Interviewer: What is the target?

Designer: A CENP-V/GFA domain-containing protein. The site spans several strands and loops, including the C-terminal tail. All structures and binding effects here are computed predictions, not experimental measurements.

Interviewer: The target sequence is MPDRNGGCLCGAVRYVLKSEPRSIAICHCTHCQRQSGSLFSFNLVIRETDYEQSGETTVFVDTGDSGHPVLRHFCGRCGSPILAISALMPGKVVVKAGTLDSLEGLQPHAEIYTDRAAEWLAPVPGAARFAQNV

The starting 75-residue minibinder is MKSKEEYIKELKIKLEKYAKEGKMDDVLRAVRSVMSRFPSDKEAEEQVRKILLELQKEGKLTANRVKYMIGVFVN

A model of the two together, with the target as the first chain:
Amino acid sequence: MPDRNGGCLCGAVRYVLKSEPRSIAICHCTHCQRQSGSLFSFNLVIRETDYEQSGETTVFVDTGDSGHPVLRHFCGRCGSPILAISALMPGKVVVKAGTLDSLEGLQPHAEIYTDRAAEWLAPVPGAARFAQNV
Amino acid sequence: MKSKEEYIKELKIKLEKYAKEGKMDDVLRAVRSVMSRFPSDKEAEEQVRKILLELQKEGKLTANRVKYMIGVFVN
């Protein structure tokens, strides 16, 4: 599979994903809504060893809806959210797919925190739905 | 003094119960709990993966639910 490339809006942070995502999911939690400035975050779970980054991110230490730490990485220059690291997912990074150069071939198979989803937003057909992820 | 094997055996029973009751959040919590208790334990990972795939084959969990849980919580 070819590598997937991405980065922040201003170009200061770039990354390469070396493997297929282990999970492709939409998160509707209010923390993802606020961090993204959108109705949801489109998340790719990647093994840490398959994620390569140039440029430095700024880190916001958050506590997710699960009560566990979430390290939210963003570009300190332009604000683009890049990835999150959750204590619940050791050895993995959660890449914000909206920063990929291409979304080709990526379809979510799950939606989480659907109890917080915008009411008018239609469910993704066939995706597993979890009201909360904890 | 519950053993790893006992935790895993109880997991399948819990998952069948929660899936039948439509409590998918409880399914997720149970999988996460076992995986968190045995971090980086390849035997536990393989046994949990096997349970999830068996429940999928038996029609008790959908393919996408199993794919999510394995991809996120199981190596």
């Amino acid at each position: 599979m070819p590598d997937r490339n991405g980065g922040c809006l201003c170009g200061a942070v770039r990354y390469v994903l070396k493997s297929e995502p282990r999970s492709i999911a939409i998160c509707h939690c209010t923390h993802c809504q606020r961090q993204s400035g959108s109705l949801f975050s489109f998340n790719l779970v990647i093994r840490e060893t398959d994620y390569e980054q140039s440029g430095e991110t700024t880190v916001f230490v958050d506590t997710g809806d699960s009560g566990h730490p979430v390290l939210r990485h963003f570009c300190g220059r332009c604000g683009s959210p890049i990835l999150a690291i959750s204590a619940l997912m050791p050895g993995k990074v959660v890449v914000k797919a909206g920063t990929l150069d291409s979304l080709e071939g990526l379809q979510p198979h799950a939606e989480i925190y659907t109890d917080r989803a915008a009411e008018w937003l239609a469910p993704v057909p066939g995706a597993a739905r979890f009201a909360q992820n904890v | 003094m519950k053993s790893k094997e006992e935790y895993i055996k109880e997991l399948k029973i819990k998952l069948e119960k929660y899936a039948k009751e439509g409590k998918m959040d409880d399914v997720l919590r149970a999988v996460r709990s076992v995986m968190s208790r045995f971090p980086s334990d390849k035997e536990a990972e393989e046994q949990v993966r096997k349970i999830l795939l068996e429940l999928q084959k038996e029609g008790k969990l959908t393919a996408n639910r199993v794919k999510y849980m394995i991809g996120v919580f199981v190596n």

Each step mutates the reference, meaning the best binder so far. First, binder loop residue N75 grazes target R22, R47 and K92. True or false: N75D strengthens binding.

Designer: False; predicted binding is essentially unchanged, so the reference stays. Aspartate gains a salt bridge to target R22 and a backbone hydrogen bond to K92, perhaps offset by binder G71 and V74 losing their bonds to R22.

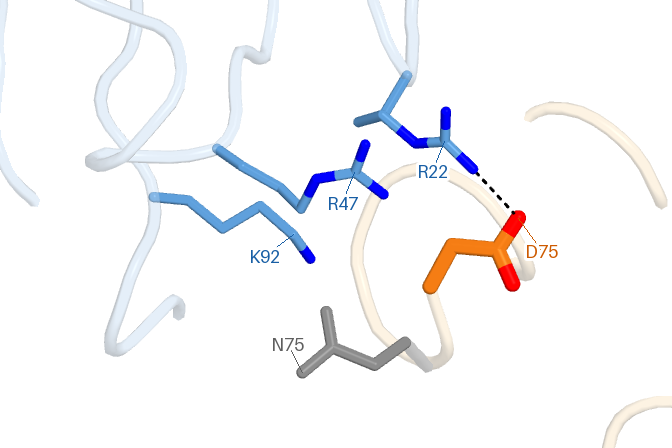
N75D, with the old side chain gray, the new orange, and target R22, R47 and K92 blue. Only one of the repeated predictions is pictured each time, with dashes for its possible hydrogen bonds; only those that persist from model to model count as bonds in the text.

Interviewer: On binder helix 2, L28 contacts target F130 and N133, and R32 contacts target L88 and V134. On helix 4, F73 skims target L88, K92 and N133. L28Q, R32A and F73L: keep or toss?

Designer: Toss; predicted binding worsens. No reliable pose emerges, so contacts cannot explain why.

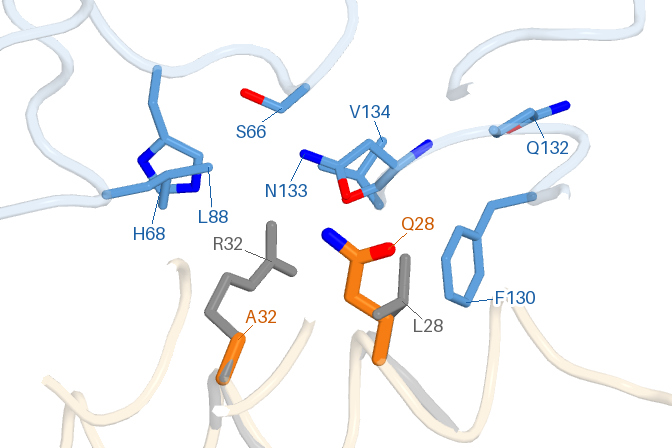
R32A and L28Q overlaid on the reference pose, near target L88, F130 and V134.

Interviewer: Tighter or looser after F73Y, at that same lightly touching position?

Designer: Neither, in the model. The hydroxyl hydrogen-bonds to target N133, apparently too little alone. The reference stays.

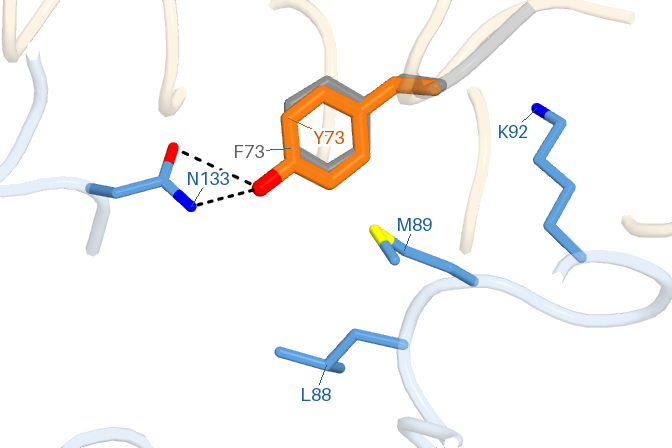
F73Y beside target M89 and N133.

Interviewer: On binder helix 4, K67 touches target H109, while V72 contacts target M89 and makes a backbone bond to K92. True or false: K67R and V72T, together with F73Y, strengthen binding.

Designer: True, predicted binding improves, and this becomes the reference. T72 adds a hydrogen bond to target S23, and Y73 engages target M89 and N133, although the backbone bonds to target R22 disappear. Threonine plausibly offers valine's shape plus a useful hydroxyl, but no single mutation can take the credit.

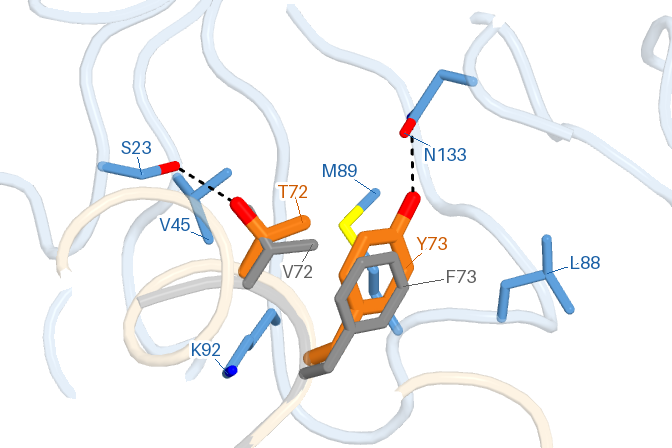
V72T and F73Y among target S23, M89, K92 and N133.

Interviewer: Binder R65, also on helix 4, rests against target A128. R65Q: keep or toss?

Designer: Keep; computed binding improves, giving a new reference. Glutamine touches the same alanine, so contacts don't explain the gain. Perhaps a smaller, neutral residue suits that nonpolar neighbor.

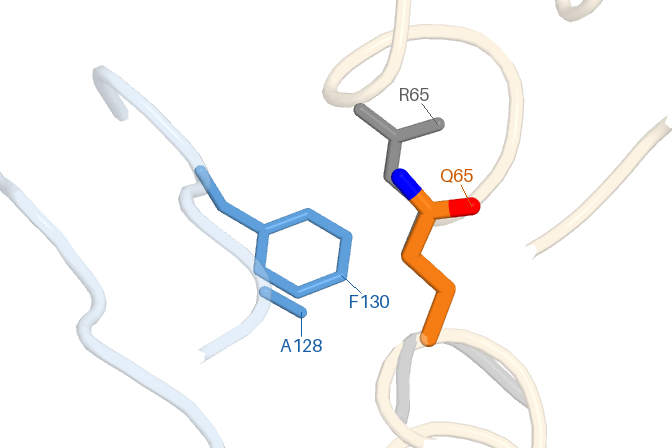
R65Q near target A128 and F130.

Interviewer: Binder Y68, on helix 4, nestles against target A25, A110, I112 and F130. Tighter or looser after Y68K?

Designer: Far looser, by prediction, with no dependable pose. This hydrophobic patch probably tolerates a charge poorly in place of a ring.

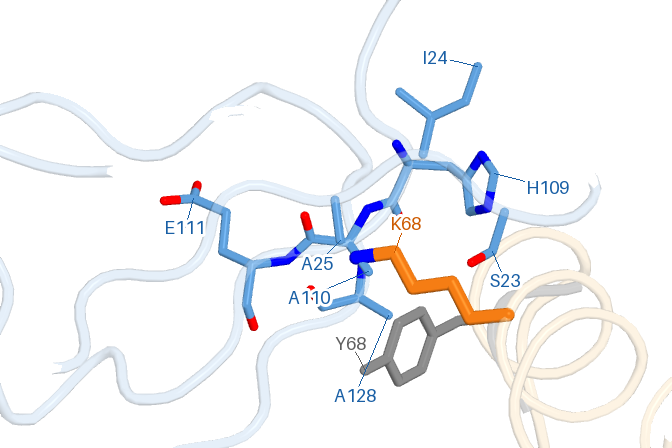
Y68K overlaid on the reference pose, near target A25 and A110.

Interviewer: Binder R67 touches target H109, T72 engages target S23, M89 and K92, and N75 now bonds to target R22 and K92. True or false: R67E, T72V and N75W strengthen binding.

Designer: False; modelled binding weakens. E67 forms a salt bridge with target R22, and W75 spreads over target R22, I46, R47 and K92. But the bond to target S23 goes, as does Y73's packing against target M89. Such losses may outweigh the gains.

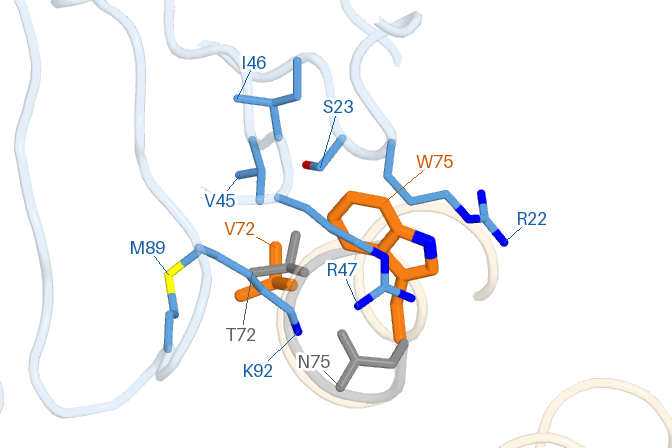
N75W and T72V with target R22, S23, R47 and K92.

Interviewer: R67K reverts the binder residue touching target H109. Keep or toss?

Designer: Either; predicted binding is about the same. Lysine makes the same contact, suggesting arginine isn't essential. The reference retains R67.

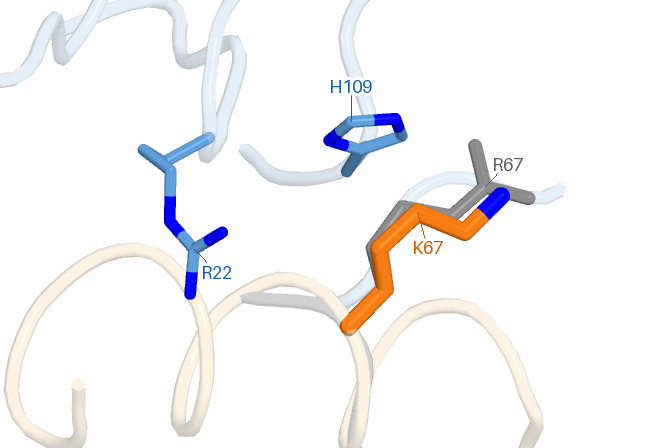
R67K beside target R22 and H109.

Interviewer: Binder R32 lies against target L88 and V134, hydrogen-bonding to the latter's backbone. Tighter or looser after R32M?

Designer: Tighter, the model predicts, and M32 joins the reference. Methionine only brushes those residues, but binder D25 gains a hydrogen bond to target N133's backbone, and binder R29 one to target Q132. Removing arginine may let the tail settle along helix 2.

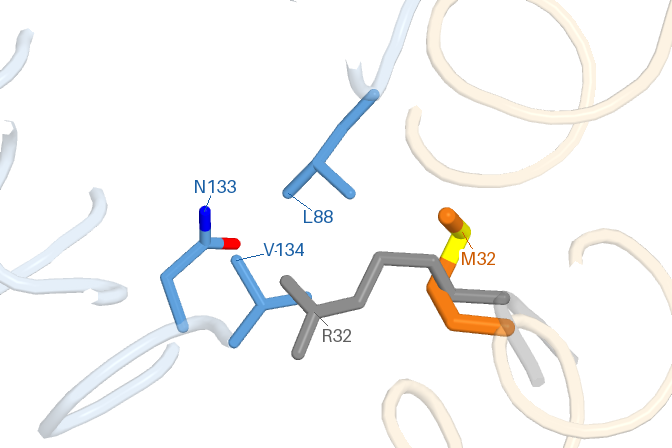
R32M near target L88, N133 and V134.

Interviewer: Binder L28 now contacts target F130, N133 and V134. True or false: L28P strengthens binding.

Designer: False; predicted binding weakens. Of those partners, proline retains only F130, and it probably strains the helix. Binder R49 also comes near the like-charged target R22.

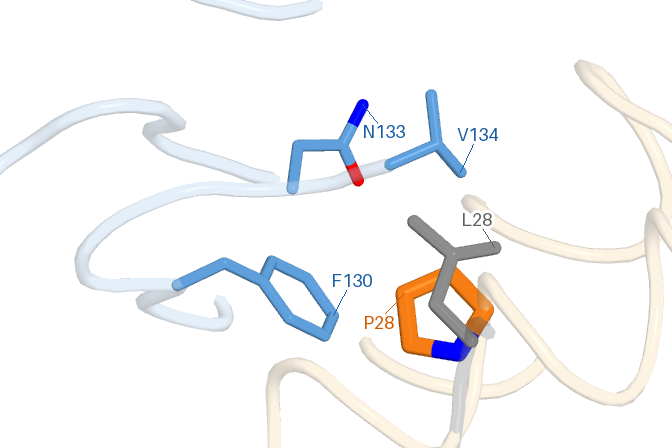
L28P facing target F130, N133 and V134.

Interviewer: Binder R29 bonds to target Q132, M32 grazes target L88 and V134, and Y73 engages target M89 and N133. R29Q, M32W and Y73V: keep or toss?

Designer: Toss; computed binding is far worse, and the pose is uncertain. Tryptophan might crowd the tail, or valine fall short of tyrosine's partners, but the effects aren't separable.

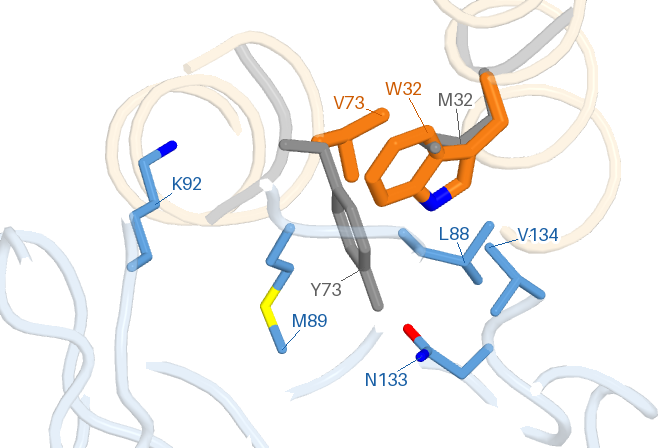
M32W and Y73V overlaid on the reference pose, near target L88, M89 and N133.

Interviewer: Binder L28 holds the target's tail, loop residue D41 has no stable partner, and Y68 covers the hydrophobic patch while bonding to target N133. Tighter or looser after L28P, D41N and Y68F?

Designer: Looser, as modelled. F68 preserves the packing without the hydrogen bond, N41 stays unengaged, and P28 reaches only target F130. Proline already hurts alone, so phenylalanine's own effect is unclear.

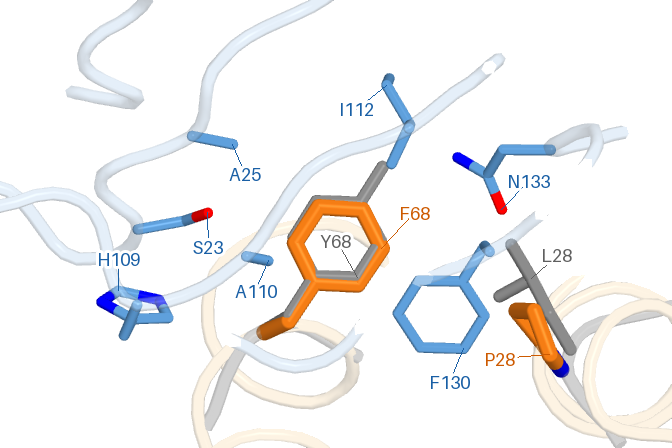
Y68F and L28P with target A25, I112, F130 and N133.

Interviewer: On helix 2, binder D25 hydrogen-bonds to the backbone of target A131, Q132 and N133. Binder V74 skims target K92, and N75 bonds to it. True or false: D25H, V74Q and N75Y strengthen binding.

Designer: False; predicted binding gets much weaker. Q74 makes a backbone bond to target K92, and Y75 to target R22 and R47, but H25 merely leans on the tail. Losing aspartate, a good acceptor for backbone amides, is a plausible cause, though not isolated.

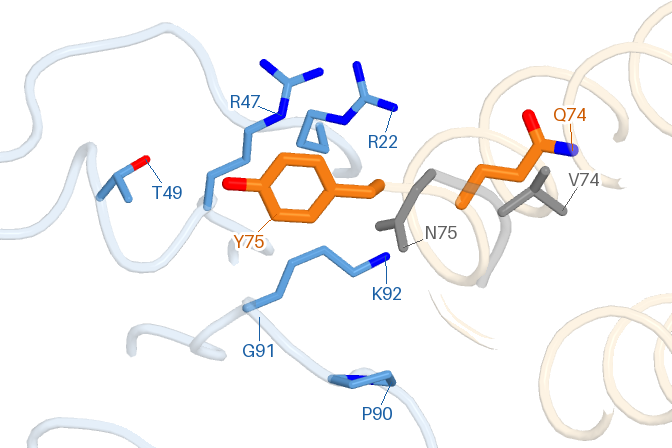
N75Y and V74Q beside target R22, R47 and K92.

Interviewer: L28K replaces the binder leucine against target F130, N133 and V134. Keep or toss?

Designer: Toss; expected binding worsens. Lysine touches only F130, and binder D25 and R29 each lose a hydrogen bond to the tail. Leucine's branched, nonpolar shape probably helps position that segment.

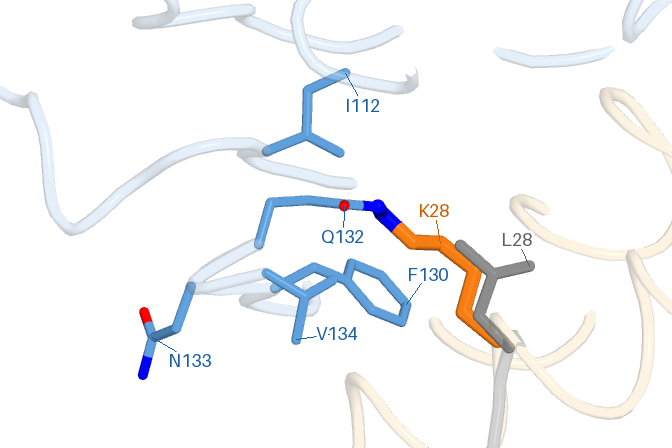
L28K near target F130, Q132, N133 and V134.

Interviewer: Binder L28 supports the tail, Y68 covers the hydrophobic patch, and T72 bonds to target S23. Tighter or looser after L28Q, Y68M and T72Y?

Designer: Much looser, by prediction. Q28 bonds to target N133 but leaves V134, and M68 loses target A25, I112 and N133. Y72 packs more widely but gives up the S23 bond. Added contacts seemingly cannot replace the earlier fit, though any of the three could be responsible.

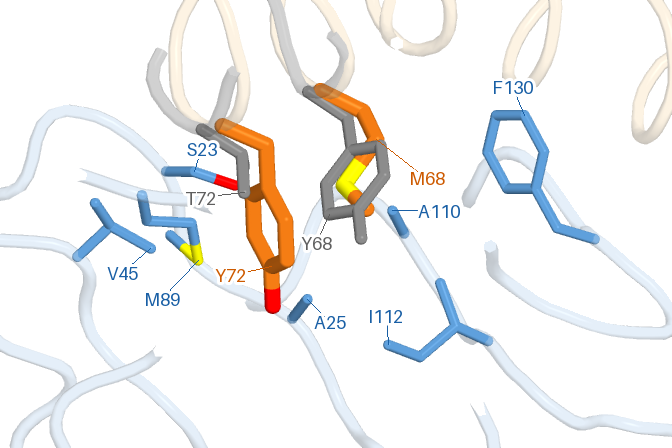
Y68M and T72Y among target S23, A25, M89, I112 and F130.

Interviewer: Binder loop residue F38 has no lasting target contact. True or false: F38Y strengthens binding.

Designer: False; computed binding hardly changes, probably because tyrosine doesn't engage the target either. The reference stays.

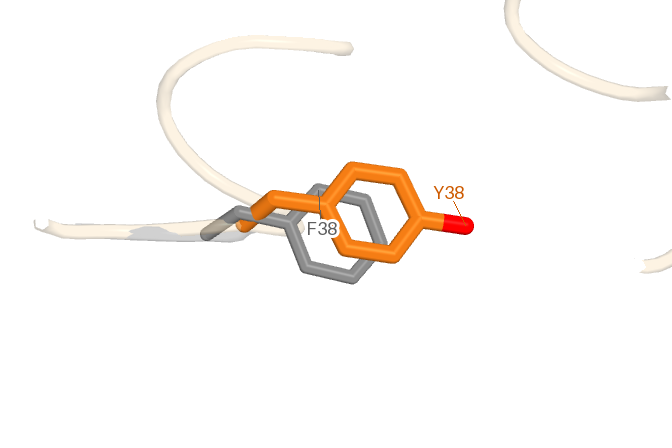
F38Y, with no target residue close enough to draw.

Interviewer: Which design comes out best?

Designer: The one carrying R32M, R65Q, K67R, V72T and F73Y. It is predicted to bind far better than the start, with a confidently modelled interface.

Its sequence is MKSKEEYIKELKIKLEKYAKEGKMDDVLRAVMSVMSRFPSDKEAEEQVRKILLELQKEGKLTANQVRYMIGTYVN

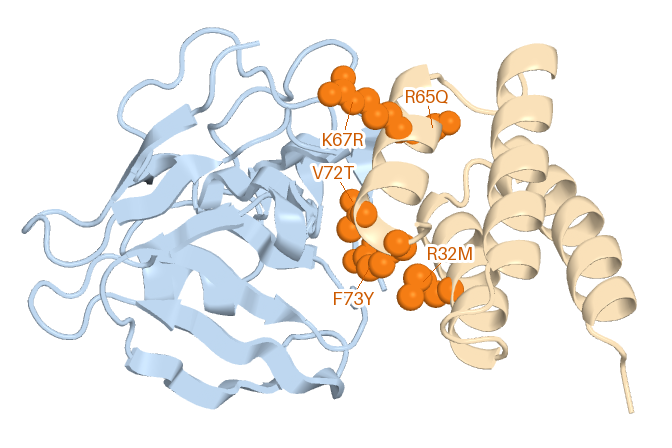
The final complex, with the target pale blue, the binder pale orange, and changed side chains as orange spheres.

Interviewer: So what does this target want from a binder?

Designer: The predictions favor two adjoining grips. On binder helix 4, aromatic Y68 covers target A25, A110, I112 and F130. Small, hydroxyl-bearing T72 and aromatic Y73 both meet target M89 and bond to target S23 and N133, respectively. Glutamine is favored over arginine at binder position 65, while arginine or lysine serves at 67.

On binder helix 2, the predictions favor D25 bonding to the tail's backbone, nonpolar L28 beside target F130, and methionine over arginine at 32. Binder M24, N64 and G71 also make contacts, but remain untested.

They disfavor lysine at binder positions 28 and 68, and proline at 28. Bulky aromatics at 32, 72 or 75 also deserve caution, although that evidence comes only from combined mutations.